Client: Which surface of the target does this antibody Fv cover?

Consultant: Mainly a helical face mixing hydrophobic and charged side chains, plus neighbouring loops. The target is a polymerase nucleotidyl transferase domain-containing protein from Methanosarcinales.

Client: Here is the target sequence: MDKEEIIKIIRDEVSKEFGAERIKDVEYFGPCEGDDLDVIVYVEGINERNNDTMGVRMRLFDMFLEMDIDVLLRIARAKDDMCKEVVA

And the starting design: VH: EVQLVQSGAEVKKPGASVKVSCKASGYTSDDELIHWVRQAPGQGLEWIGGIFTKYDSIKYRQKFQGRVTMTADTSTSTVYMELSSLRSEDTAVYYCARRKIYEGSSDRESGLDVWGQGTLVTVSS VL: DVQVTQSPSSLSASVGDRVTITCRSSQSLLVFDGINDLSWYLHKPGKAPQLLIYEASKRASGVPDRFSGSGSGTDFTLTISSLQPEDFATYYCMQLYGRPLTFGQGTKVEIK

Modelled complex:
Amino acid sequence: MDKEEIIKIIRDEVSKEFGAERIKDVEYFGPCEGDDLDVIVYVEGINERNNDTMGVRMRLFDMFLEMDIDVLLRIARAKDDMCKEVVA
Amino acid sequence: EVQLVQSGAEVKKPGASVKVSCKASGYTSDDELIHWVRQAPGQGLEWIGGIFTKYDSIKYRQKFQGRVTMTADTSTSTVYMELSSLRSEDTAVYYCARRKIYEGSSDRESGLDVWGQGTLVTVSS
Amino acid sequence: DVQVTQSPSSLSASVGDRVTITCRSSQSLLVFDGINDLSWYLHKPGKAPQLLIYEASKRASGVPDRFSGSGSGTDFTLTISSLQPEDFATYYCMQLYGRPLTFGQGTKVEIK
């Protein structure tokens, strides 16, 4: 499975939980040490530690584990919002 | 409630093939995740491979690569495992088992939570 | 490949005994949120295996309180606090983190 397919799966699952309009950016890197792909999805107005965010991460982890794909996924608050809030 | 029902016992000669079915009943899901595990007489449990039908992902244990084929028929919620070029050491009970995917933040049951009843395959000359 | 090794290979015990079985993994089974992808199964001849413990320490639905799992990283333990007649069986740990999925060699618990 190539990187574009992996990213599509991630976007689809994140969109189911939060809505596609709230996805502001997706960054990916790798392969990295121990991982086939590292992915950060930036979502407007979320908390990375909330149960809904953790649930999406765990579901994707289980899915990729079954496909034998090592993906390190972070679902992060949208970068610009976090930076602006911290500076204030 | 999900149940897995396997096809009946088989007796085969060396060099033949066997195809074992595993039908899910009670619930069907887009995320059908079935693993196959066997136990030969006097031996432990051995993973053969698994199929994640939604994404066409099939993984075999290396020692079975080239002899095993897993397929699915999603319209009947049935998966199949075919093992070819049978040898006497392939005599075993073959199990299918479902892996539950994480569904929510507080309700994750994982591992191989539902097992078929097993199918005895005997390979004898 | 991730290997898991059980100890002991067999044991004899009486009803009411406390039984401890260990499982050691060749690699850490710890995942990103503190979950260990190790499960324990009970297996009796002529029956399908039964999931007892998932994520190292969580009991599957319908599993009695006398079964508990503990450990993290590479070292894991299944404990049966008071052995019952129906608990004489072979027990397996299985790692679910890597492919191939691998089982321990099994621990047979027999009547003394």

How are its variants compared?

Consultant: All structures and outcomes here are computed predictions, not measurements. Each step is compared with the template, the best design so far. Numbering is sequential along each chain, and binder residues are marked VH or VL.

Client: What does VH p.Phe52Met do in CDR-H2?

Consultant: It ranks worse. VH Phe52 rests against the target's Met63 and Met67, and a flexible methionine may fit them less well than a flat ring. The variant has no reliable pose to confirm that.

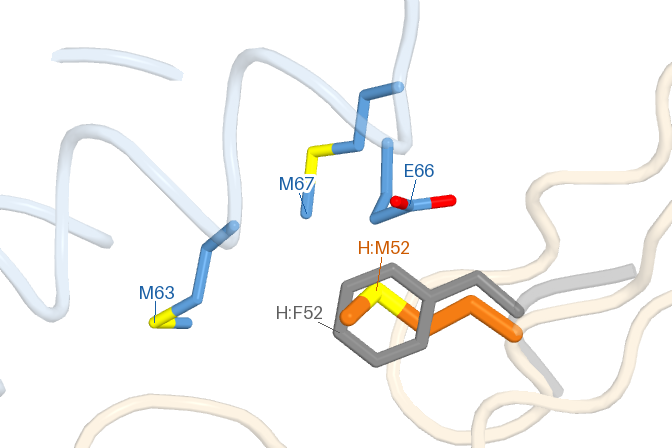
VH p.Phe52Met, with the old side chain gray, the new one orange, and target Met63, Glu66 and Met67 blue. Dashes in these pictures mark polar contacts in a single prediction; some don't hold up in repeat predictions, and the text doesn't count them.

Client: And VH p.Arg99Tyr, in CDR-H3?

Consultant: The predicted effect is negative. VH Arg99 forms salt bridges with target Asp62 and Glu66. Tyrosine's placement is uncertain, but it cannot offer these acids a positive charge, which plausibly explains the loss.

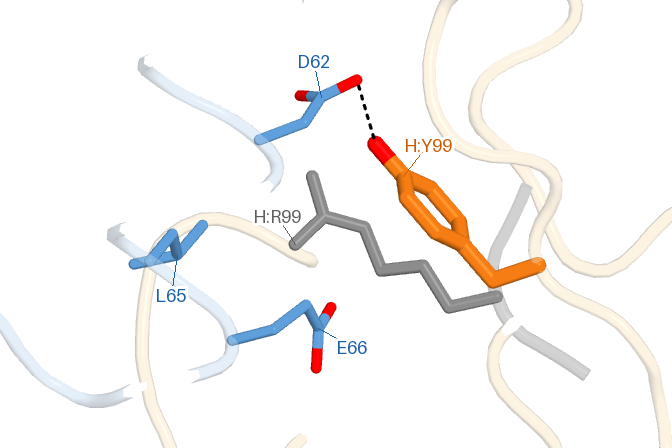
VH p.Arg99Tyr beside target Asp62, Leu65 and Glu66.

Client: What about VL p.Arg99Trp, in CDR-L3?

Consultant: That variant is predicted to bind more weakly. VL Arg99 pairs with target Glu66, hydrogen-bonds to the Leu65 backbone and lies against Asp68. A bulky, neutral ring may suit this spot poorly, though its contacts cannot be assigned with confidence.

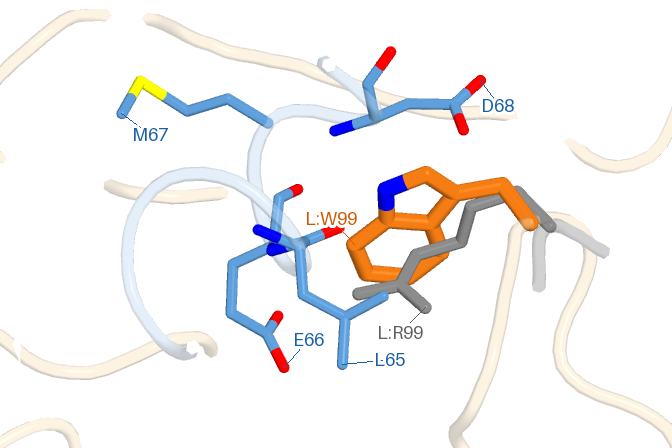
VL p.Arg99Trp overlaid on the template's pose, with target Leu65, Glu66, Met67 and Asp68.

Client: How does VH p.Lys59Leu fare in CDR-H2?

Consultant: The modelled interaction gets weaker. VH Lys59 lies along target Met67 and Asp68, where a long chain with a positive tip could suit both neighbours. Leucine lacks that reach and charge, and no dependable pose emerges.

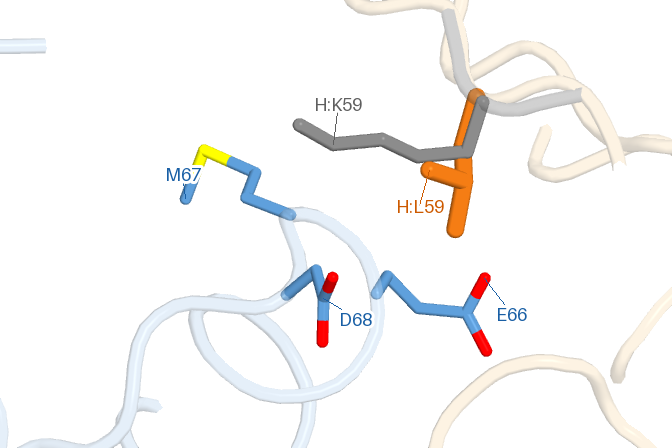
VH p.Lys59Leu superimposed on the template's pose, near target Glu66, Met67 and Asp68.

Client: And VH p.Lys59Phe at the same position?

Consultant: It also ranks worse, with its arrangement unresolved. Neither a branched nor an aromatic hydrophobe replaces lysine beside target Met67 and Asp68, suggesting that charge or flexibility matters.

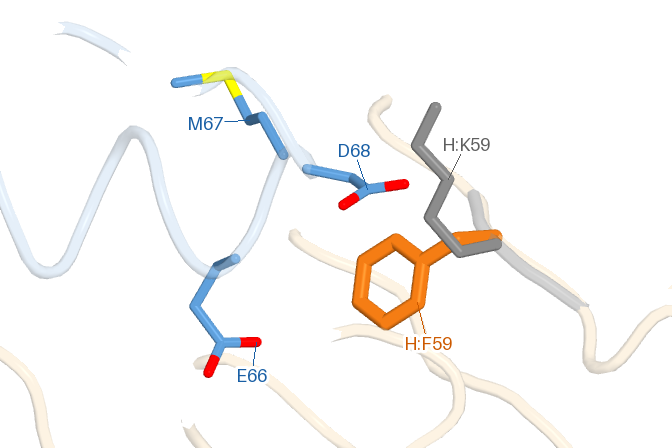
VH p.Lys59Phe placed on the template's pose, near target Glu66, Met67 and Asp68.

Client: What happens with VH p.Tyr102Gly, in CDR-H3?

Consultant: The mutation is predicted to be damaging. VH Tyr102 covers target Gly55, Met58 and Arg59, while its backbone hydrogen-bonds to Asp62. Glycine removes the ring and may loosen the loop, although the variant's structure is too uncertain to tell.

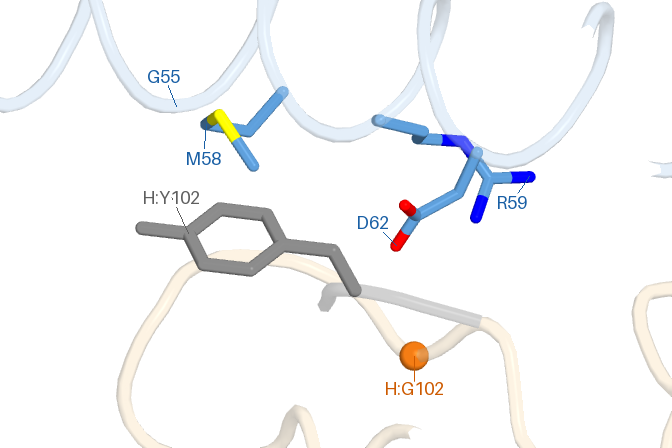
VH p.Tyr102Gly overlaid on the template's pose, with target Gly55, Met58, Arg59 and Asp62.

Client: What about VH p.Glu103Asp in CDR-H3 together with VL p.Arg99His?

Consultant: The pair is predicted to be tolerated, ranking about level, so the template stays. Either acid at VH position 103 only grazes target Arg59. VL His99 still touches Glu66 but loses arginine's salt bridge, its bond to Leu65 and its contact with Asp68. Those interactions seem dispensable, at least in this combination.

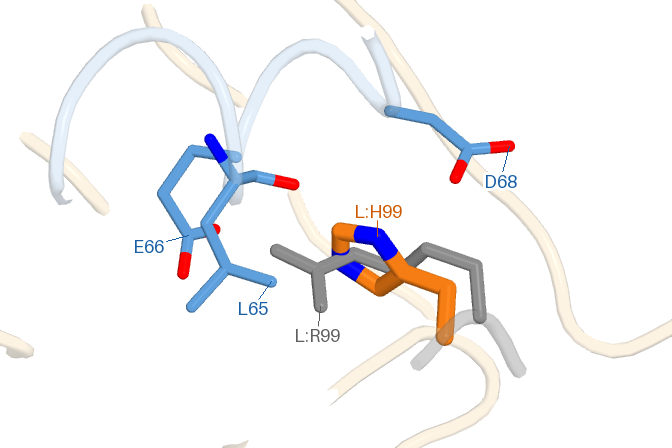
VL p.Arg99His beside target Leu65, Glu66 and Asp68.

Client: And VL p.Gly98Arg, in CDR-L3?

Consultant: It ranks better and becomes the template. Glycine has no consistent target contact, and arginine just brushes target Leu65 and Asp70. Elsewhere, VL Arg99 gains a hydrogen bond to the Glu66 backbone, VL Val31 meets Met58, and VH Arg99 shifts its packing from Glu66 to Asp62, while VH Tyr102 loses its bond to Asp62. Attraction to Asp70 or a reshaped loop could be responsible.

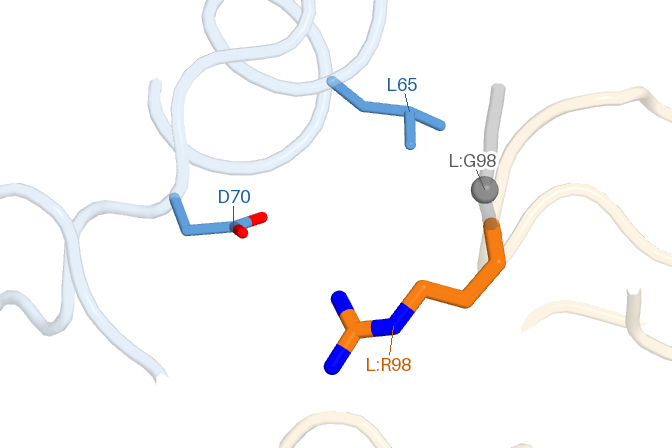
VL p.Gly98Arg with target Leu65 and Asp70.

Client: What does VH p.Ser105Tyr do in CDR-H3?

Consultant: The predicted effect is neutral, and the mutation is not kept. Serine skims target Asp52, whereas tyrosine settles against Met54, Gly55 and Met58. VH Ile101 gains contacts too, but VH Tyr102 stops packing against Gly55 and Arg59, and VH Lys54 nears the similarly charged Arg59. Gains and losses may cancel.

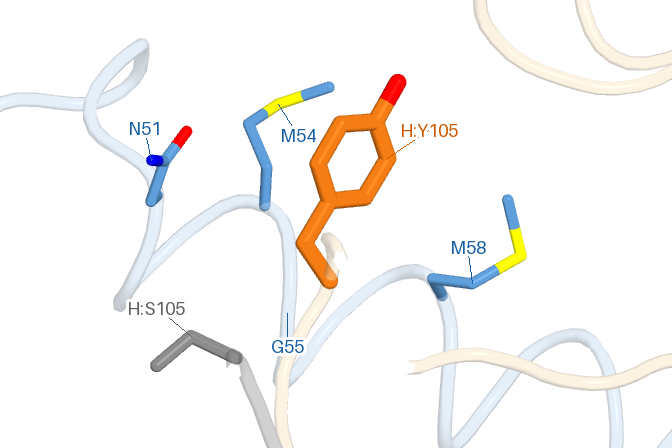
VH p.Ser105Tyr, with the template overlaid on the new pose, near target Asn51, Met54, Gly55 and Met58.

Client: How about VL p.Leu96Ser, in CDR-L3?

Consultant: The modelled interaction gets weaker. Both side chains scarcely reach target Leu65, so direct contact explains little. VL Arg99 loses its bond to the Glu66 backbone, hinting that leucine supports the loop's shape.

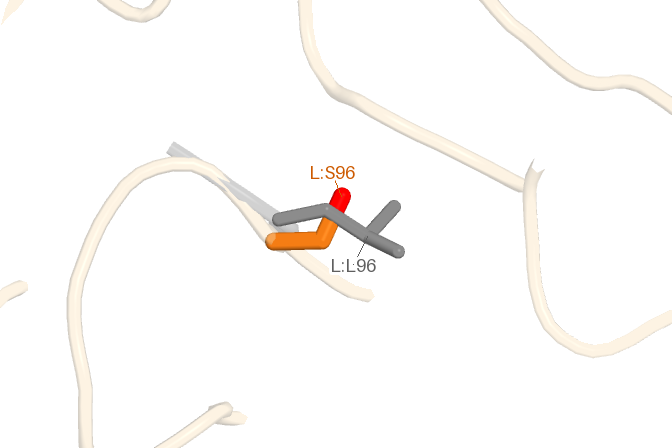
VL p.Leu96Ser, with the template overlaid on the new pose and no target residue near enough to draw.

Client: And its neighbour, VL p.Tyr97Ala?

Consultant: This step ranks worse. Tyrosine leans on target Phe61, while alanine merely brushes Leu65. VL Val31 also leaves Met58, and VL Arg99 loses its bond to the Glu66 backbone. Lost aromatic packing is a likely contributor.

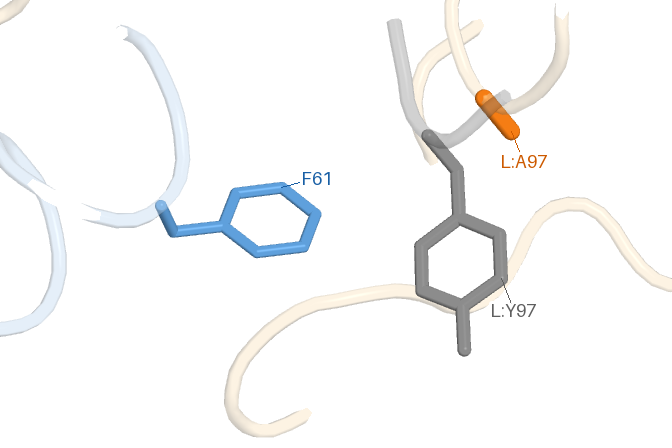
VL p.Tyr97Ala beside target Phe61.

Client: What follows from VH p.Leu33Ala, in CDR-H1?

Consultant: The variant is predicted to bind more tightly and becomes the template. Both residues touch target Glu66. VH Arg99 gains a hydrogen bond to the Asp62 backbone and VH Ile101 reaches Met63, although VH Phe52 leaves Met67 and VL Val31 leaves Met58. The smaller side chain may give CDR-H3 room to settle against the helix.

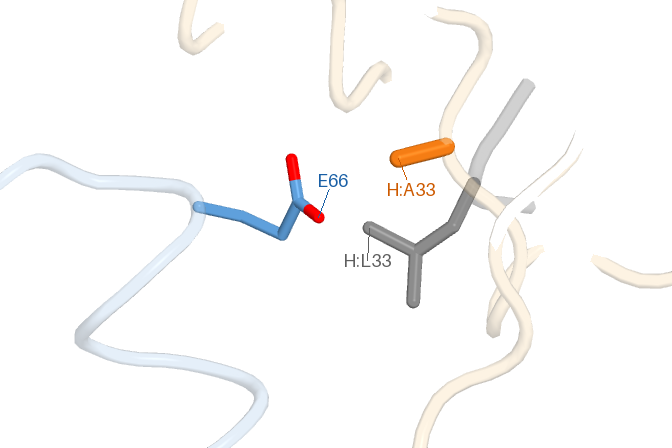
VH p.Leu33Ala beside target Glu66.

Client: What about VH p.Tyr55Gln in CDR-H2 combined with VH p.Tyr102Leu?

Consultant: The predicted effect is strongly negative. VH Tyr55 sits on a hydrophobic patch of target Ile9, Met63 and Met67. VH Tyr102 covers Gly55, Met58 and Arg59, its backbone now bonding to Arg59 and Asp62. Removing both rings probably costs much of that packing, but there is no trustworthy pose, and the mutations' effects cannot be separated.

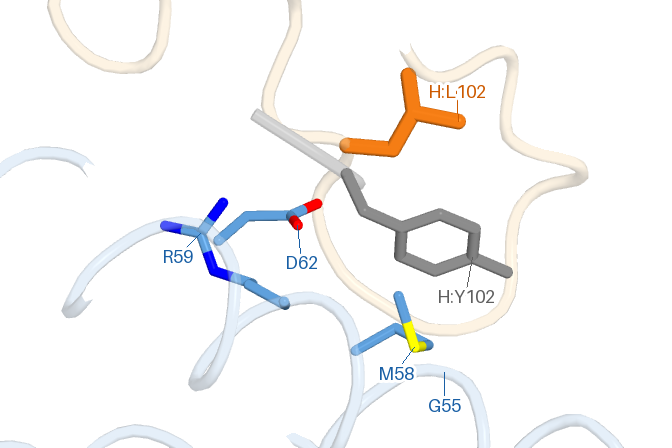
VH p.Tyr102Leu with target Gly55, Met58, Arg59 and Asp62.

Client: And VL p.Val31Leu, in CDR-L1?

Consultant: It ranks about the same, so the template keeps valine. Either side chain rests against target Phe61, and the extra carbon apparently adds little.

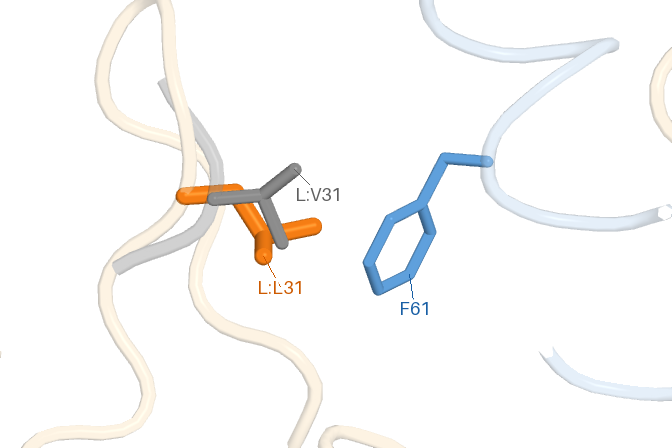
VL p.Val31Leu beside target Phe61.

Client: How does VL p.Val31Ala fare with VL p.Arg99Leu?

Consultant: Together they rank far worse. VL Ala31 still meets target Phe61, but VL Leu99 retains only Asp68, losing arginine's interactions with Leu65 and Glu66. Packing also disappears between VL Phe32 and Met54, VL Ile35 and Met58, and VH Ile101 and Met63. The interface seems to loosen broadly, and neither mutation can be blamed alone.

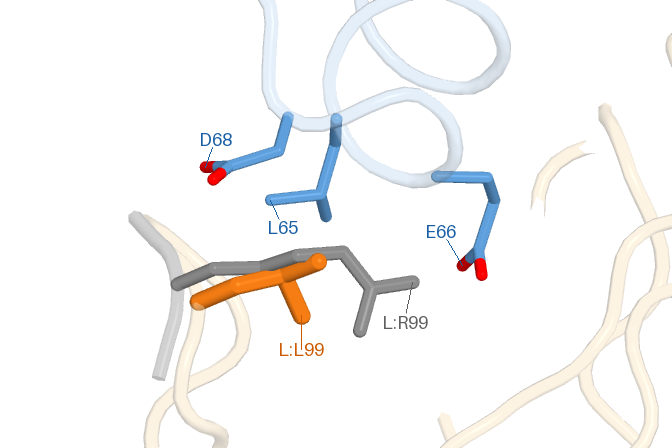
VL p.Arg99Leu with target Leu65, Glu66 and Asp68.

Client: What does VH p.Arg108Tyr do in CDR-H3?

Consultant: It is predicted to be advantageous and joins the template. Arginine's salt bridge with target Asp62 gives way to a hydrogen bond, and the ring adds packing against Met58. VL Asp37 also no longer sits close to the negatively charged Asp62. Tyrosine may suit this boundary because it serves hydrophobic and polar neighbours alike.

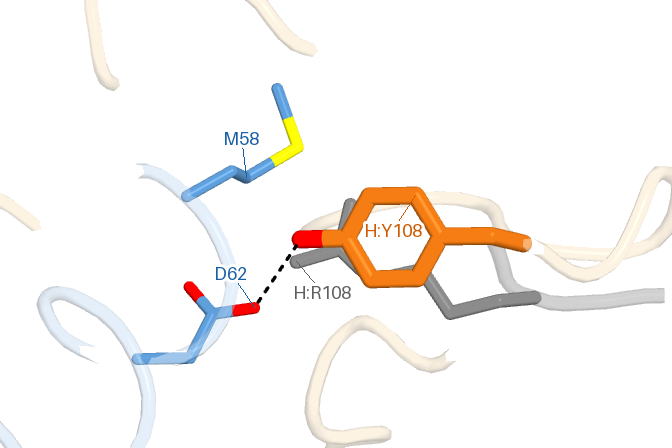
VH p.Arg108Tyr beside target Met58 and Asp62.

Client: And VL p.Asp37Met in CDR-L1 with VL p.Arg99Leu?

Consultant: The modelled interaction gets stronger, and both are carried forward. VL Met37 presses against target Phe61, which aspartate hardly reaches. VL Leu99 gives up arginine's hydrogen bonds and Glu66 contact but lies against Leu65 and Asp68, while VH His35 and VH Arg99 gain packing against Glu66. A hydrophobic partner for Phe61 plausibly helps, yet neither mutation is isolated. The same leucine appears in a far worse variant, so context matters.

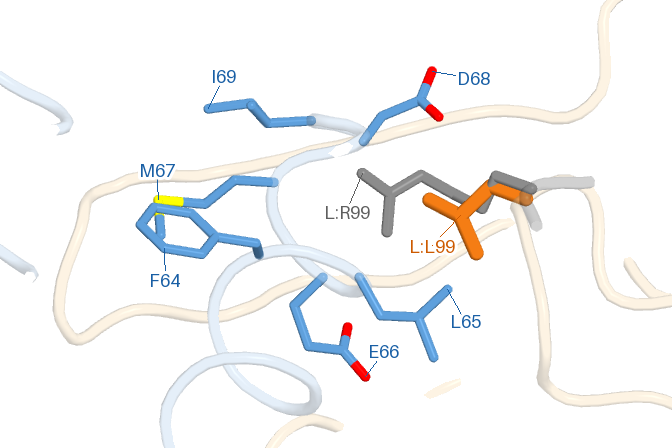
VL p.Arg99Leu with target residues Phe64 through Ile69.

Client: Which design is best overall?

Consultant: That template, which ranks far better than the start and has a confidently predicted interface. It carries VH p.Leu33Ala and p.Arg108Tyr, with VL p.Asp37Met, p.Gly98Arg and p.Arg99Leu.

Its sequence is: VH: EVQLVQSGAEVKKPGASVKVSCKASGYTSDDEAIHWVRQAPGQGLEWIGGIFTKYDSIKYRQKFQGRVTMTADTSTSTVYMELSSLRSEDTAVYYCARRKIYEGSSDYESGLDVWGQGTLVTVSS VL: DVQVTQSPSSLSASVGDRVTITCRSSQSLLVFDGINMLSWYLHKPGKAPQLLIYEASKRASGVPDRFSGSGSGTDFTLTISSLQPEDFATYYCMQLYRLPLTFGQGTKVEIK

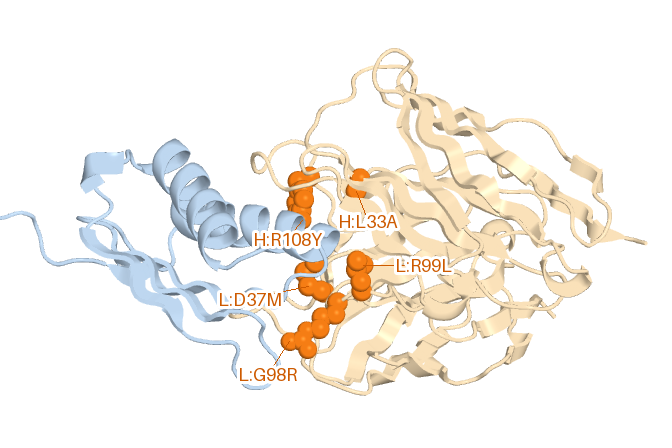
The final complex, with the target pale blue, the binder pale orange and side chains that differ from the start as orange spheres.

Client: What does this target want from a binder?

Consultant: The predictions favor aromatic cover for its methionines: VH Phe52 and Tyr55 around target Met63 and Met67, and VH Tyr102 and Tyr108 over Met58. Near target Phe61, they favor VL Tyr97 and hydrophobic side chains such as VL Val31 and Met37, the latter supported only alongside VL Leu99.

They also favor well-placed positive charges: VH Arg99 at target Asp62 and Glu66, VH Lys59 beside Asp68, and VL Arg98, which forms salt bridges with Asp35 and Asp70 in the final model. Not every salt bridge is needed, since VH position 108 does better with tyrosine. At VH position 33, small alanine is preferred to leucine.

The predictions argue against removing those rings, replacing VH Arg99 or Lys59 with the neutral side chains tried, trimming VL Leu96, putting tryptophan at VL position 99, or pairing VL Ala31 with VL Leu99.